Substitutions in a minibinder against FliT

The target is the flagella biosynthesis regulatory protein FliT, from Enterobacterales.

Target sequence: MEANLGLLQHYQQLLATSTAMLVLTKSGRWDELIAYEVDYLSAVEKLTRFQDASEIAPHLQAQIRPILKQILDNEVELKALLNQRMEELRALVGQTSRQHNLNAAYGRLSGNILFPNDL

Starting binder sequence: MTAKEIRKAQKAMVAKLKAKGEPMTEEEQLELIELILEPHTVKNEDGKDPYLSYDEGLEKLRKFFFN

This is the structural model for those sequences.
């Protein structure tokens, strides 16, 4: 990644990814979401490494702040929605997982194999 | 799980879902969301500063720009 050239573009790209992830989460398109998550994590990692390696000019910092604020706000909403869905799924799978846990105490790592049927 | 193992698991899940081409079961949805949310484990790779957890990376950026 070049020092300050294109840094703003990378934050803009991260915001676009974050926004897409939020739309996918609201739409329940989880398979598409995880692919974006992989890219999102990679991009965050690169930006933290760039920040460690470089000083960022004050005028760029001012341009990035509103972009990052929106990214952080999207993250808060995304996590809230994912946690809500995770709790719902845990309740549904938990009823079946309690059956698998009884069976898994008998045979380790075979819970999905012993899952009786899809609904 | 380590950060490296998490990324490997994420890539594997994406590939599996693309190859499957069928709707996810509720159990697959749960596994997927857990891969997204739960294991933001810290650096544990030998002699190399491993990837920060997802939350730690964002927090580092937040602190720089807003603190």
């Amino acid at each position: 990644m070049e020092a300050n050239l294109g840094l703003l573009q990378h934050y803009q790209q991260l915001l676009a990814t974050s926004t897409a992830m939020l739309v996918l989460t609201k739409s329940g398109r989880w398979d598409e979401l995880i692919a974006y998550e992989v890219d999102y994590l990679s991009a965050v990692e690169k930006l933290t490494r760039f920040q460690d390696a470089s000083e960022i000019a004050p005028h760029l910092q001012a341009q990035i702040r509103p972009i990052l604020k929106q990214i952080l706000d999207n993250e808060v909403e995304l996590k809230a929605l994912l946690n809500q869905r995770m709790e719902e799924l845990r309740a549904l799978v938990g009823q079946t997982s309690r059956q698998h846990n009884l069976n898994a105490a008998y045979g380790r790592l075979s819970g999905n194999i012993l899952f009786p049927n899809d609904l | 799980m380590t950060a490296k193992e998490i990324r490997k698991a994420q890539k594997a899940m994406v590939a599996k879902l693309k190859a499957k081409g069928e709707p996810m079961t509720e159990e697959e949805q749960l596994e997927l969301i857990e891969l997204i949310l739960e294991p933001h484990t810290v650096k544990n790779e030998d002699g190399k500063d491993p990837y920060l957890s997802y939350d730690e990376g964002l927090e580092k950026l937040r602190k720089f720009f807003f603190n």

All structures and binding outcomes here are computed rather than measured.

The binder's M24 sits in a loop and rests against the target's W30. Does M24P undermine what the starting design already does well? No, it is predicted to build on it, and becomes the running best. Proline only grazes target W30 and D31, but new contacts appear elsewhere, including binder I36 with target L82. A stiffer loop may help seat the neighboring helices.

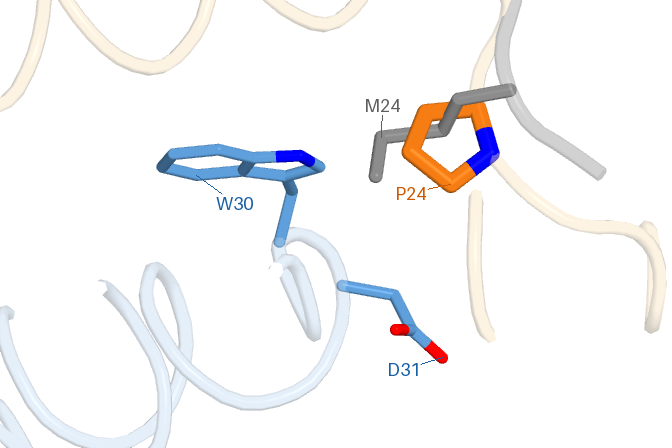
M24P beside target W30 and D31, with the old side chain gray, the new one orange and target residues blue. Here and below, any dashes link polar atoms that lie close in one sampled model; the text follows the consensus of the predictions, so the two can differ.

P39 in binder helix 2 touches target L41, while F64 in helix 3 meets target Q51, I56 and Q61. Does P39A+F64K reduce affinity? No, predicted affinity increases, and both substitutions carry forward. A39 has no lasting contact and K64 only brushes target Q51 and S54, while binder L32, E34 and L37 gain packing. Helix 2 may settle better without proline, though neither substitution can be credited alone.

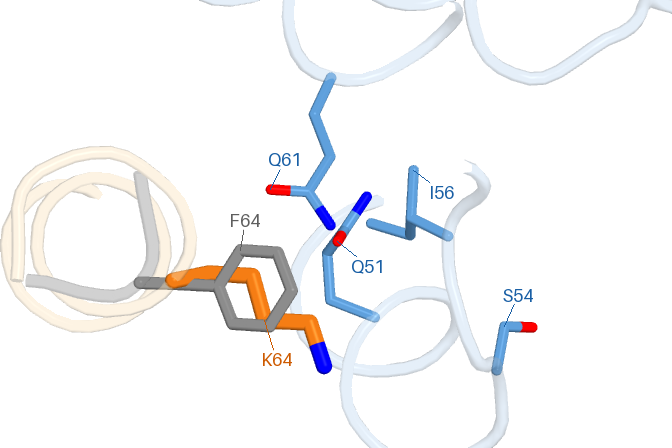
F64K with target Q51, S54, I56 and Q61.

A3, in binder helix 1, makes no consistent contact with the target. Is A3M a help, a hindrance or neither for predicted binding? Neither, really, so the running best stands. Methionine reaches target L41, but this contact may be too peripheral to matter.

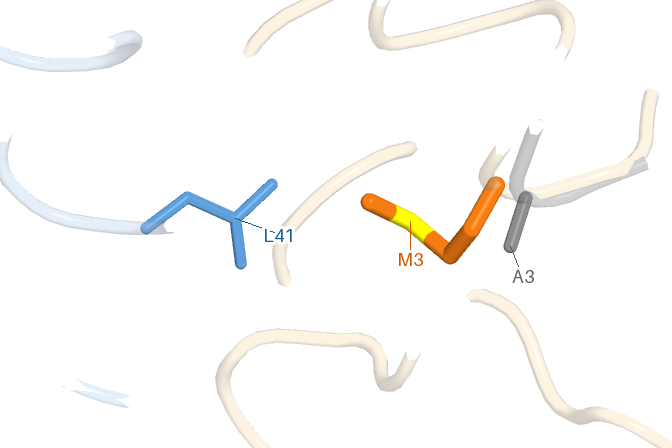
A3M with target L41.

Q29 in binder helix 2 hydrogen-bonds to target W30 and R85 and lies against W30 and L89. Is the Q29Y candidate worse at binding than the running best? Yes, it is predicted to be worse. Tyrosine keeps only the packing with target W30, suggesting that its ring fits this site poorly.

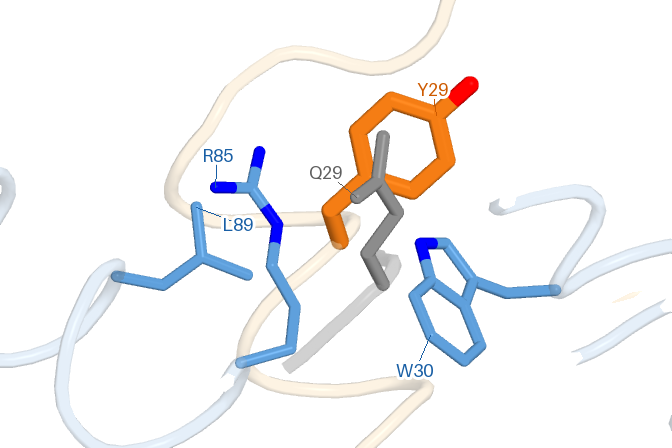
Q29Y with target W30, R85 and L89.

L32 in binder helix 2 nestles against target W30 and I34. Is L32F predicted to strengthen or weaken binding? To weaken it. Phenylalanine keeps both partners, but binder V14 and L17 lose touch with target A35 and D31. The larger ring may nudge helix 1 away.

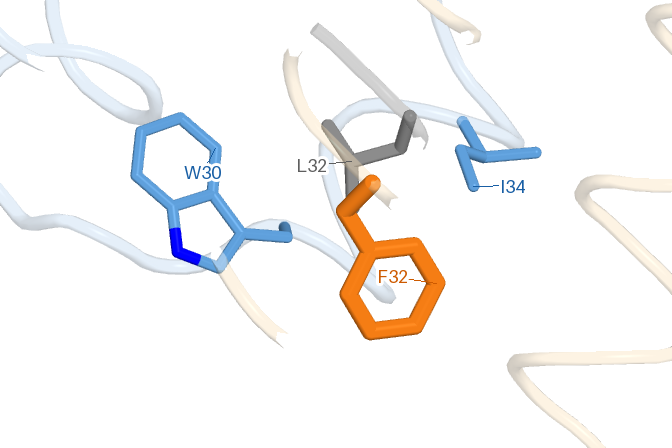
L32F with target W30 and I34.

In binder helix 2, I33 contacts target W30, L82, R85 and M86, and I36 contacts target L33, I34, E37 and L82. Is predicted binding worse or better with I33A+I36H? Far worse. A33 merely skims target L89, whereas H36 keeps its partners and adds hydrogen bonds to target E37 and the W30 backbone. A hollow in the hydrophobic patch, a polar ring within it, or both could be responsible.

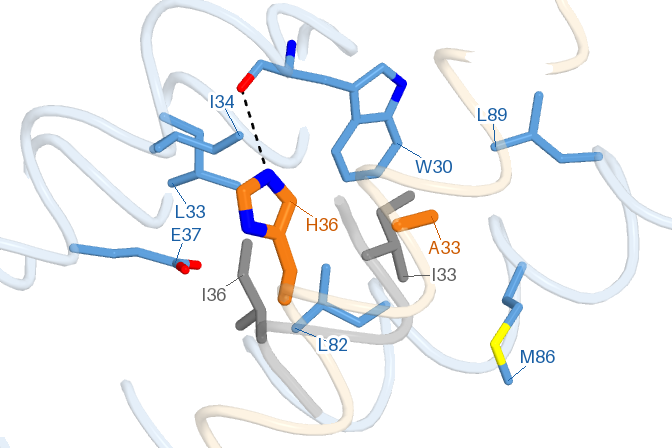
I33A+I36H with target W30, L33, I34, E37, L82, M86 and L89.

Q10 in binder helix 1 touches target I34. Does Q10F undermine what the running best does well? Yes, it is predicted to undermine binding. The ring adds contacts with target E37 and V38, but binder K11 and V14 lose target V38 and A35, so it may gain its place at its neighbors' expense.

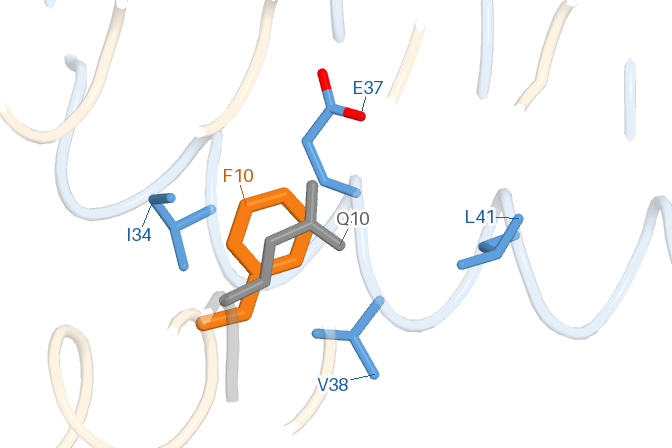
Q10F with target I34, E37, V38 and L41.

R7 in binder helix 1 lies along target L41 and forms a salt bridge with target E45. Does R7E reduce affinity? Yes, computed affinity decreases. Glutamate loses both interactions and scarcely reaches target V38. The likely cost is replacing a positive charge with a negative one near the target's acidic E45.

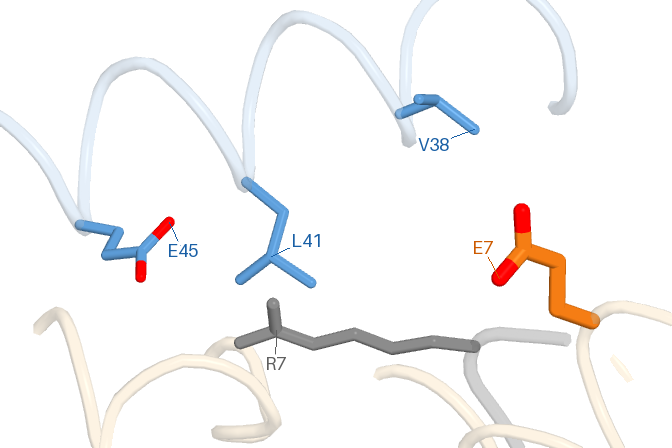
R7E with target V38, L41 and E45.

M13 in binder helix 1 leans on target I34. What is the verdict on M13E: help, hindrance or neither? A predicted hindrance. Glutamate holds no stable contact, and binder V14 and L17 also lose packing. A charged group is probably a poor cover for the target's nonpolar I34.

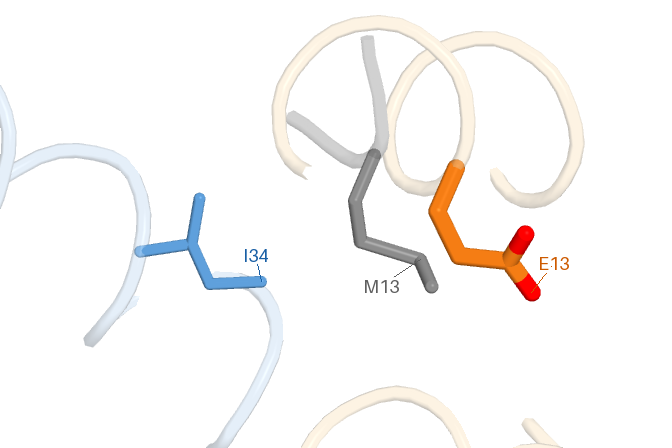
M13E with target I34.

L37 in binder helix 2 fits among target K79, L82, N83 and M86. Does the L37S candidate bind worse than the running best? Yes, according to the prediction. Of those partners, serine retains only M86, and it seems too small and polar to fill leucine's space.

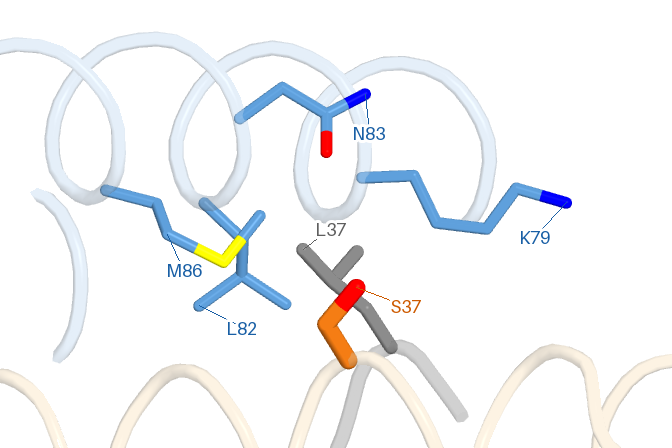
L37S with target K79, L82, N83 and M86.

F66, near the end of binder helix 3, touches target R65 and L68. Is F66K expected to strengthen or weaken binding? Neither; predicted binding stays about the same, and F66 is kept. Lysine finds no regular partner, while binder R7 and Q10 gain hydrogen bonds to target S42 and E37. The ring may contribute little, or those gains may offset its loss.

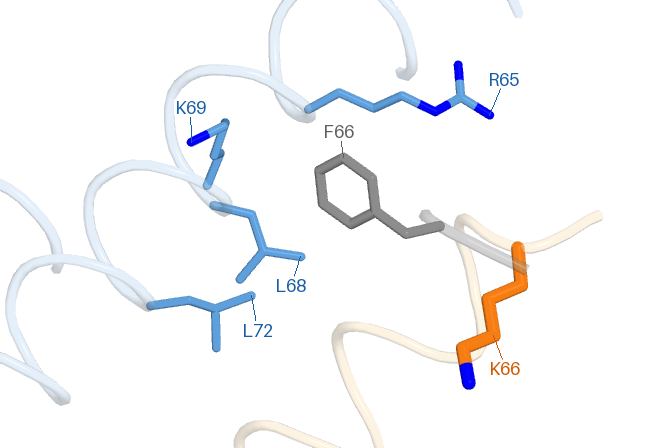
F66K with target R65, L68, K69 and L72.

Y54 in binder helix 3 hydrogen-bonds to target E37 and presses against E37, Y40 and L41. Is modelled binding worse or better with Y54A? Better, and the substitution joins the running best. Alanine makes only glancing contacts, but binder Q10 gains a hydrogen bond to target E37, and binder H40 now meets target Y40. Removing the bulky ring may let these residues settle against the target.

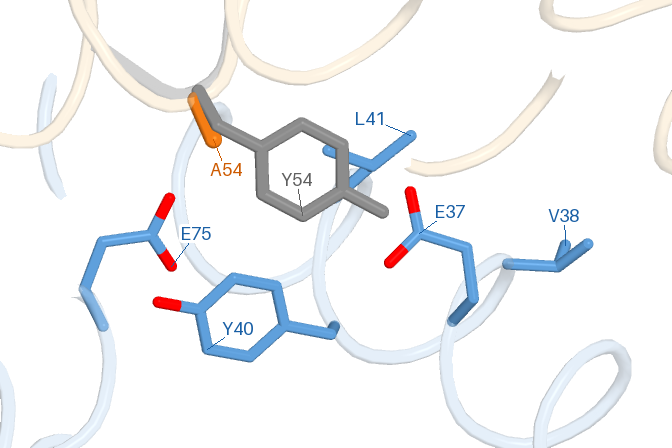
Y54A with target E37, V38, Y40, L41 and E75.

With A54 in place, binder Q29 still hydrogen-bonds to target W30 and R85 and touches L89. Does Q29Y undermine this running best? Yes, predicted binding suffers again. Tyrosine contacts only target W30, and binder M13 and V14 lose packing, so the apparent misfit persists in this background.

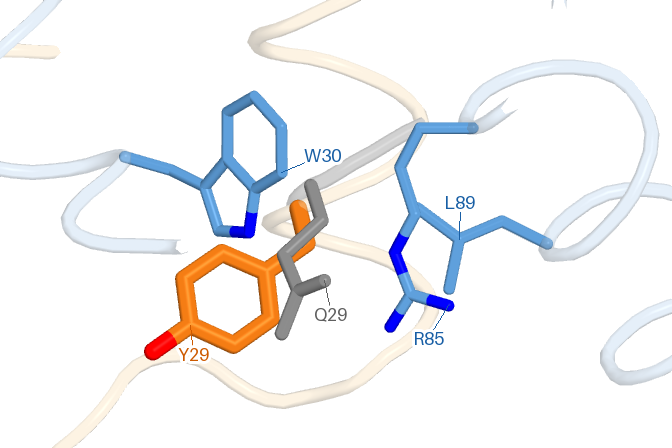
Q29Y with target W30, R85 and L89.

In binder helix 2, L32 meets target W30 and I34, while E34 touches target M86 and forms a salt bridge with R90. Does L32F+E34W reduce affinity? Yes, predicted affinity falls. Both new rings keep the packing partners, but the salt bridge disappears. That loss may matter, although L32F was already unfavorable alone, leaving the share of E34W uncertain.

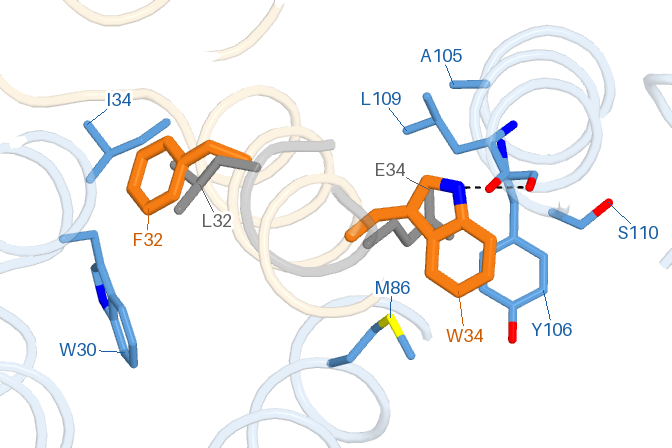
L32F+E34W with target residues including W30, I34 and M86.

Binder Q10 now touches target I34 and hydrogen-bonds to E37, while F65 in binder helix 3 sits among target Y11, I56, Q61, I64, R65 and L68. Is Q10Y+F65Q a help, a hindrance or neither? A hindrance to predicted binding. Y10 keeps the hydrogen bond and reaches target V38 and L41, but binder K11 and V14 lose contacts, as with Q10F. Q65 gains hydrogen bonds to target Q51 and Q61 while losing Y11 and I56. Crowding at position 10 and poorer pocket filling at 65 are both plausible causes.

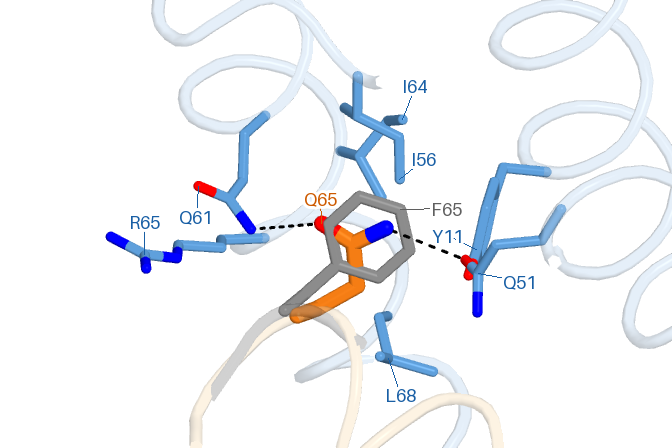
F65Q with target Y11, Q51, I56, Q61, I64, R65 and L68.

Binder Q29 combines hydrogen bonds to target W30 and R85 with packing against W30 and L89. Is the Q29I candidate worse at binding than the running best? No, they are predicted to be comparable, and Q29 stays. Isoleucine gives up the hydrogen bonds but keeps both packing partners. Set beside tyrosine, this suggests that fitting between target W30 and L89 matters more than hydrogen bonding.

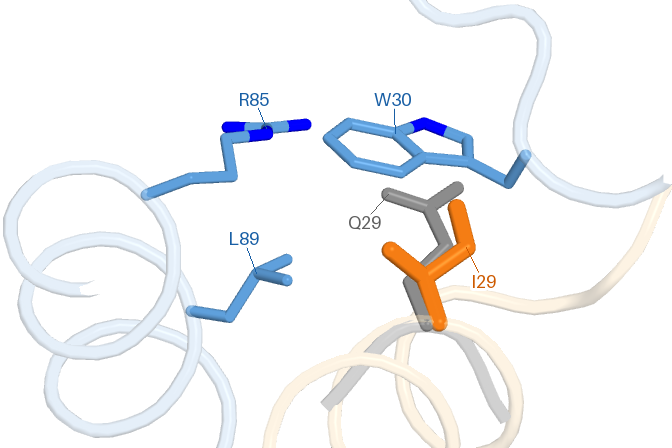
Q29I with target W30, R85 and L89.

V14 in binder helix 1 rests on target I34 and A35. Is V14I predicted to strengthen or weaken binding? Neither, so the running best is unchanged. Isoleucine touches the same pair, and with a few contacts shifting elsewhere, its extra carbon appears to bring no net benefit.

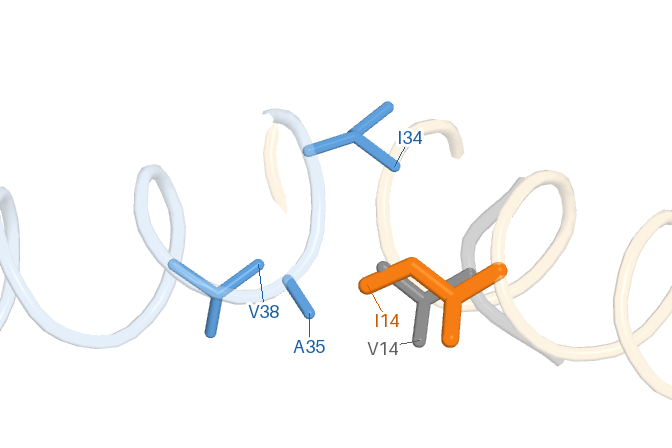
V14I with target I34, A35 and V38.

Binder F65 occupies the pocket around target Y11, I56, I64 and L68, and binder F66 touches target R65 and L68. Is computed binding worse or better with F65Y+F66M? Neither; it is about the same, and both phenylalanines stay. Y65 retains most pocket contacts and adds target A53, while M66 meets target L68 and K69. An aromatic ring with a nonpolar neighbor probably does much the same job as before.

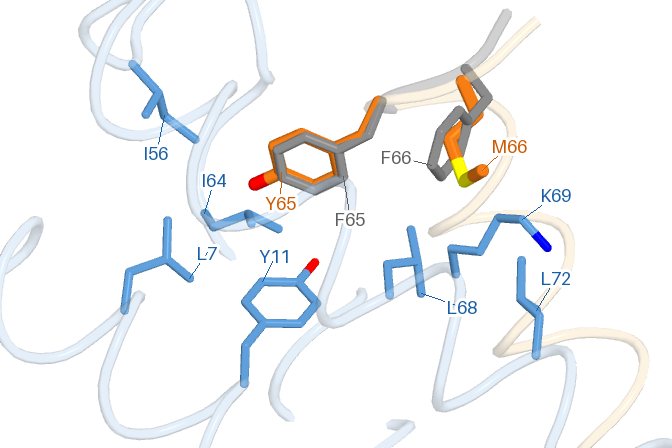
F65Y+F66M with target L7, Y11, I56, I64, L68, K69 and L72.

Binder V14 has target I34 and A35 as its partners. Does V14K undermine what the running best does well? No, it is predicted to keep pace, and valine is retained. Lysine touches both partners, although binder M13 and L52 lose contacts. Its hydrocarbon stem may supply the packing while its charge points toward solvent.

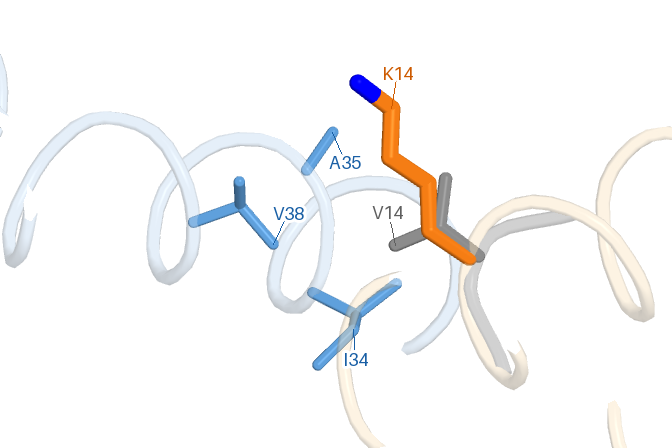
V14K with target I34, A35 and V38.

Which candidate ranks highest overall? The one carrying M24P+P39A+Y54A+F64K, which is predicted to bind far better than the starting design and has a confidently modelled interface.

Its sequence: MTAKEIRKAQKAMVAKLKAKGEPPTEEEQLELIELILEAHTVKNEDGKDPYLSADEGLEKLRKKFFN

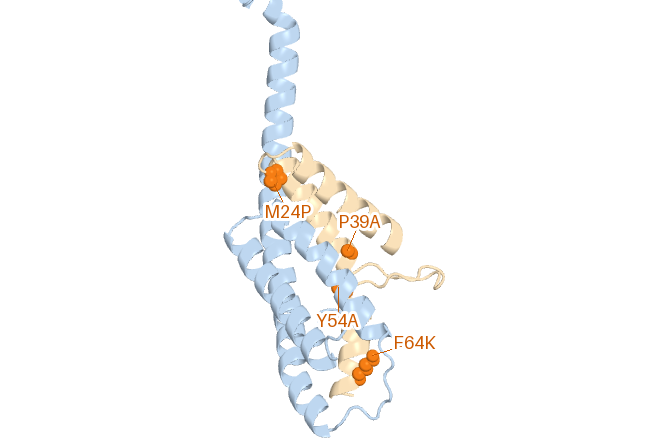
The whole final complex, with the target pale blue, the binder pale orange and side chains that differ from the start as orange spheres.

What does this target want from a binder? The predictions favor an aliphatic face on binder helix 2, where L30, L32, I33, I36 and L37 cover target W30, I34, L82, M86 and L89. Beside it, binder position 29 suits glutamine or isoleucine, both of which reach target W30 and L89. On binder helix 3, L58 and L61 extend the nonpolar surface, and phenylalanine or tyrosine at 65 appears to suit the pocket by target Y11. Binder helix 1 favors a positive charge at 7, facing target E45, and a nonpolar side chain at 13. The modelled interface also pairs binder E34 and D55 with target R90 and K79.

What is best avoided? The predictions disfavor aromatic rings at binder positions 10, 29 and 32, glutamate at 7 or 13, serine at 37 and, above all, I33A+I36H. They tolerate the substitutions tried at 3, 14 and 66. They also favor proline at 24, alanine at 54 and the pair A39 and K64, all of which touch the target less than the residues they replace, so a side chain is best judged by how the whole interface fits around it.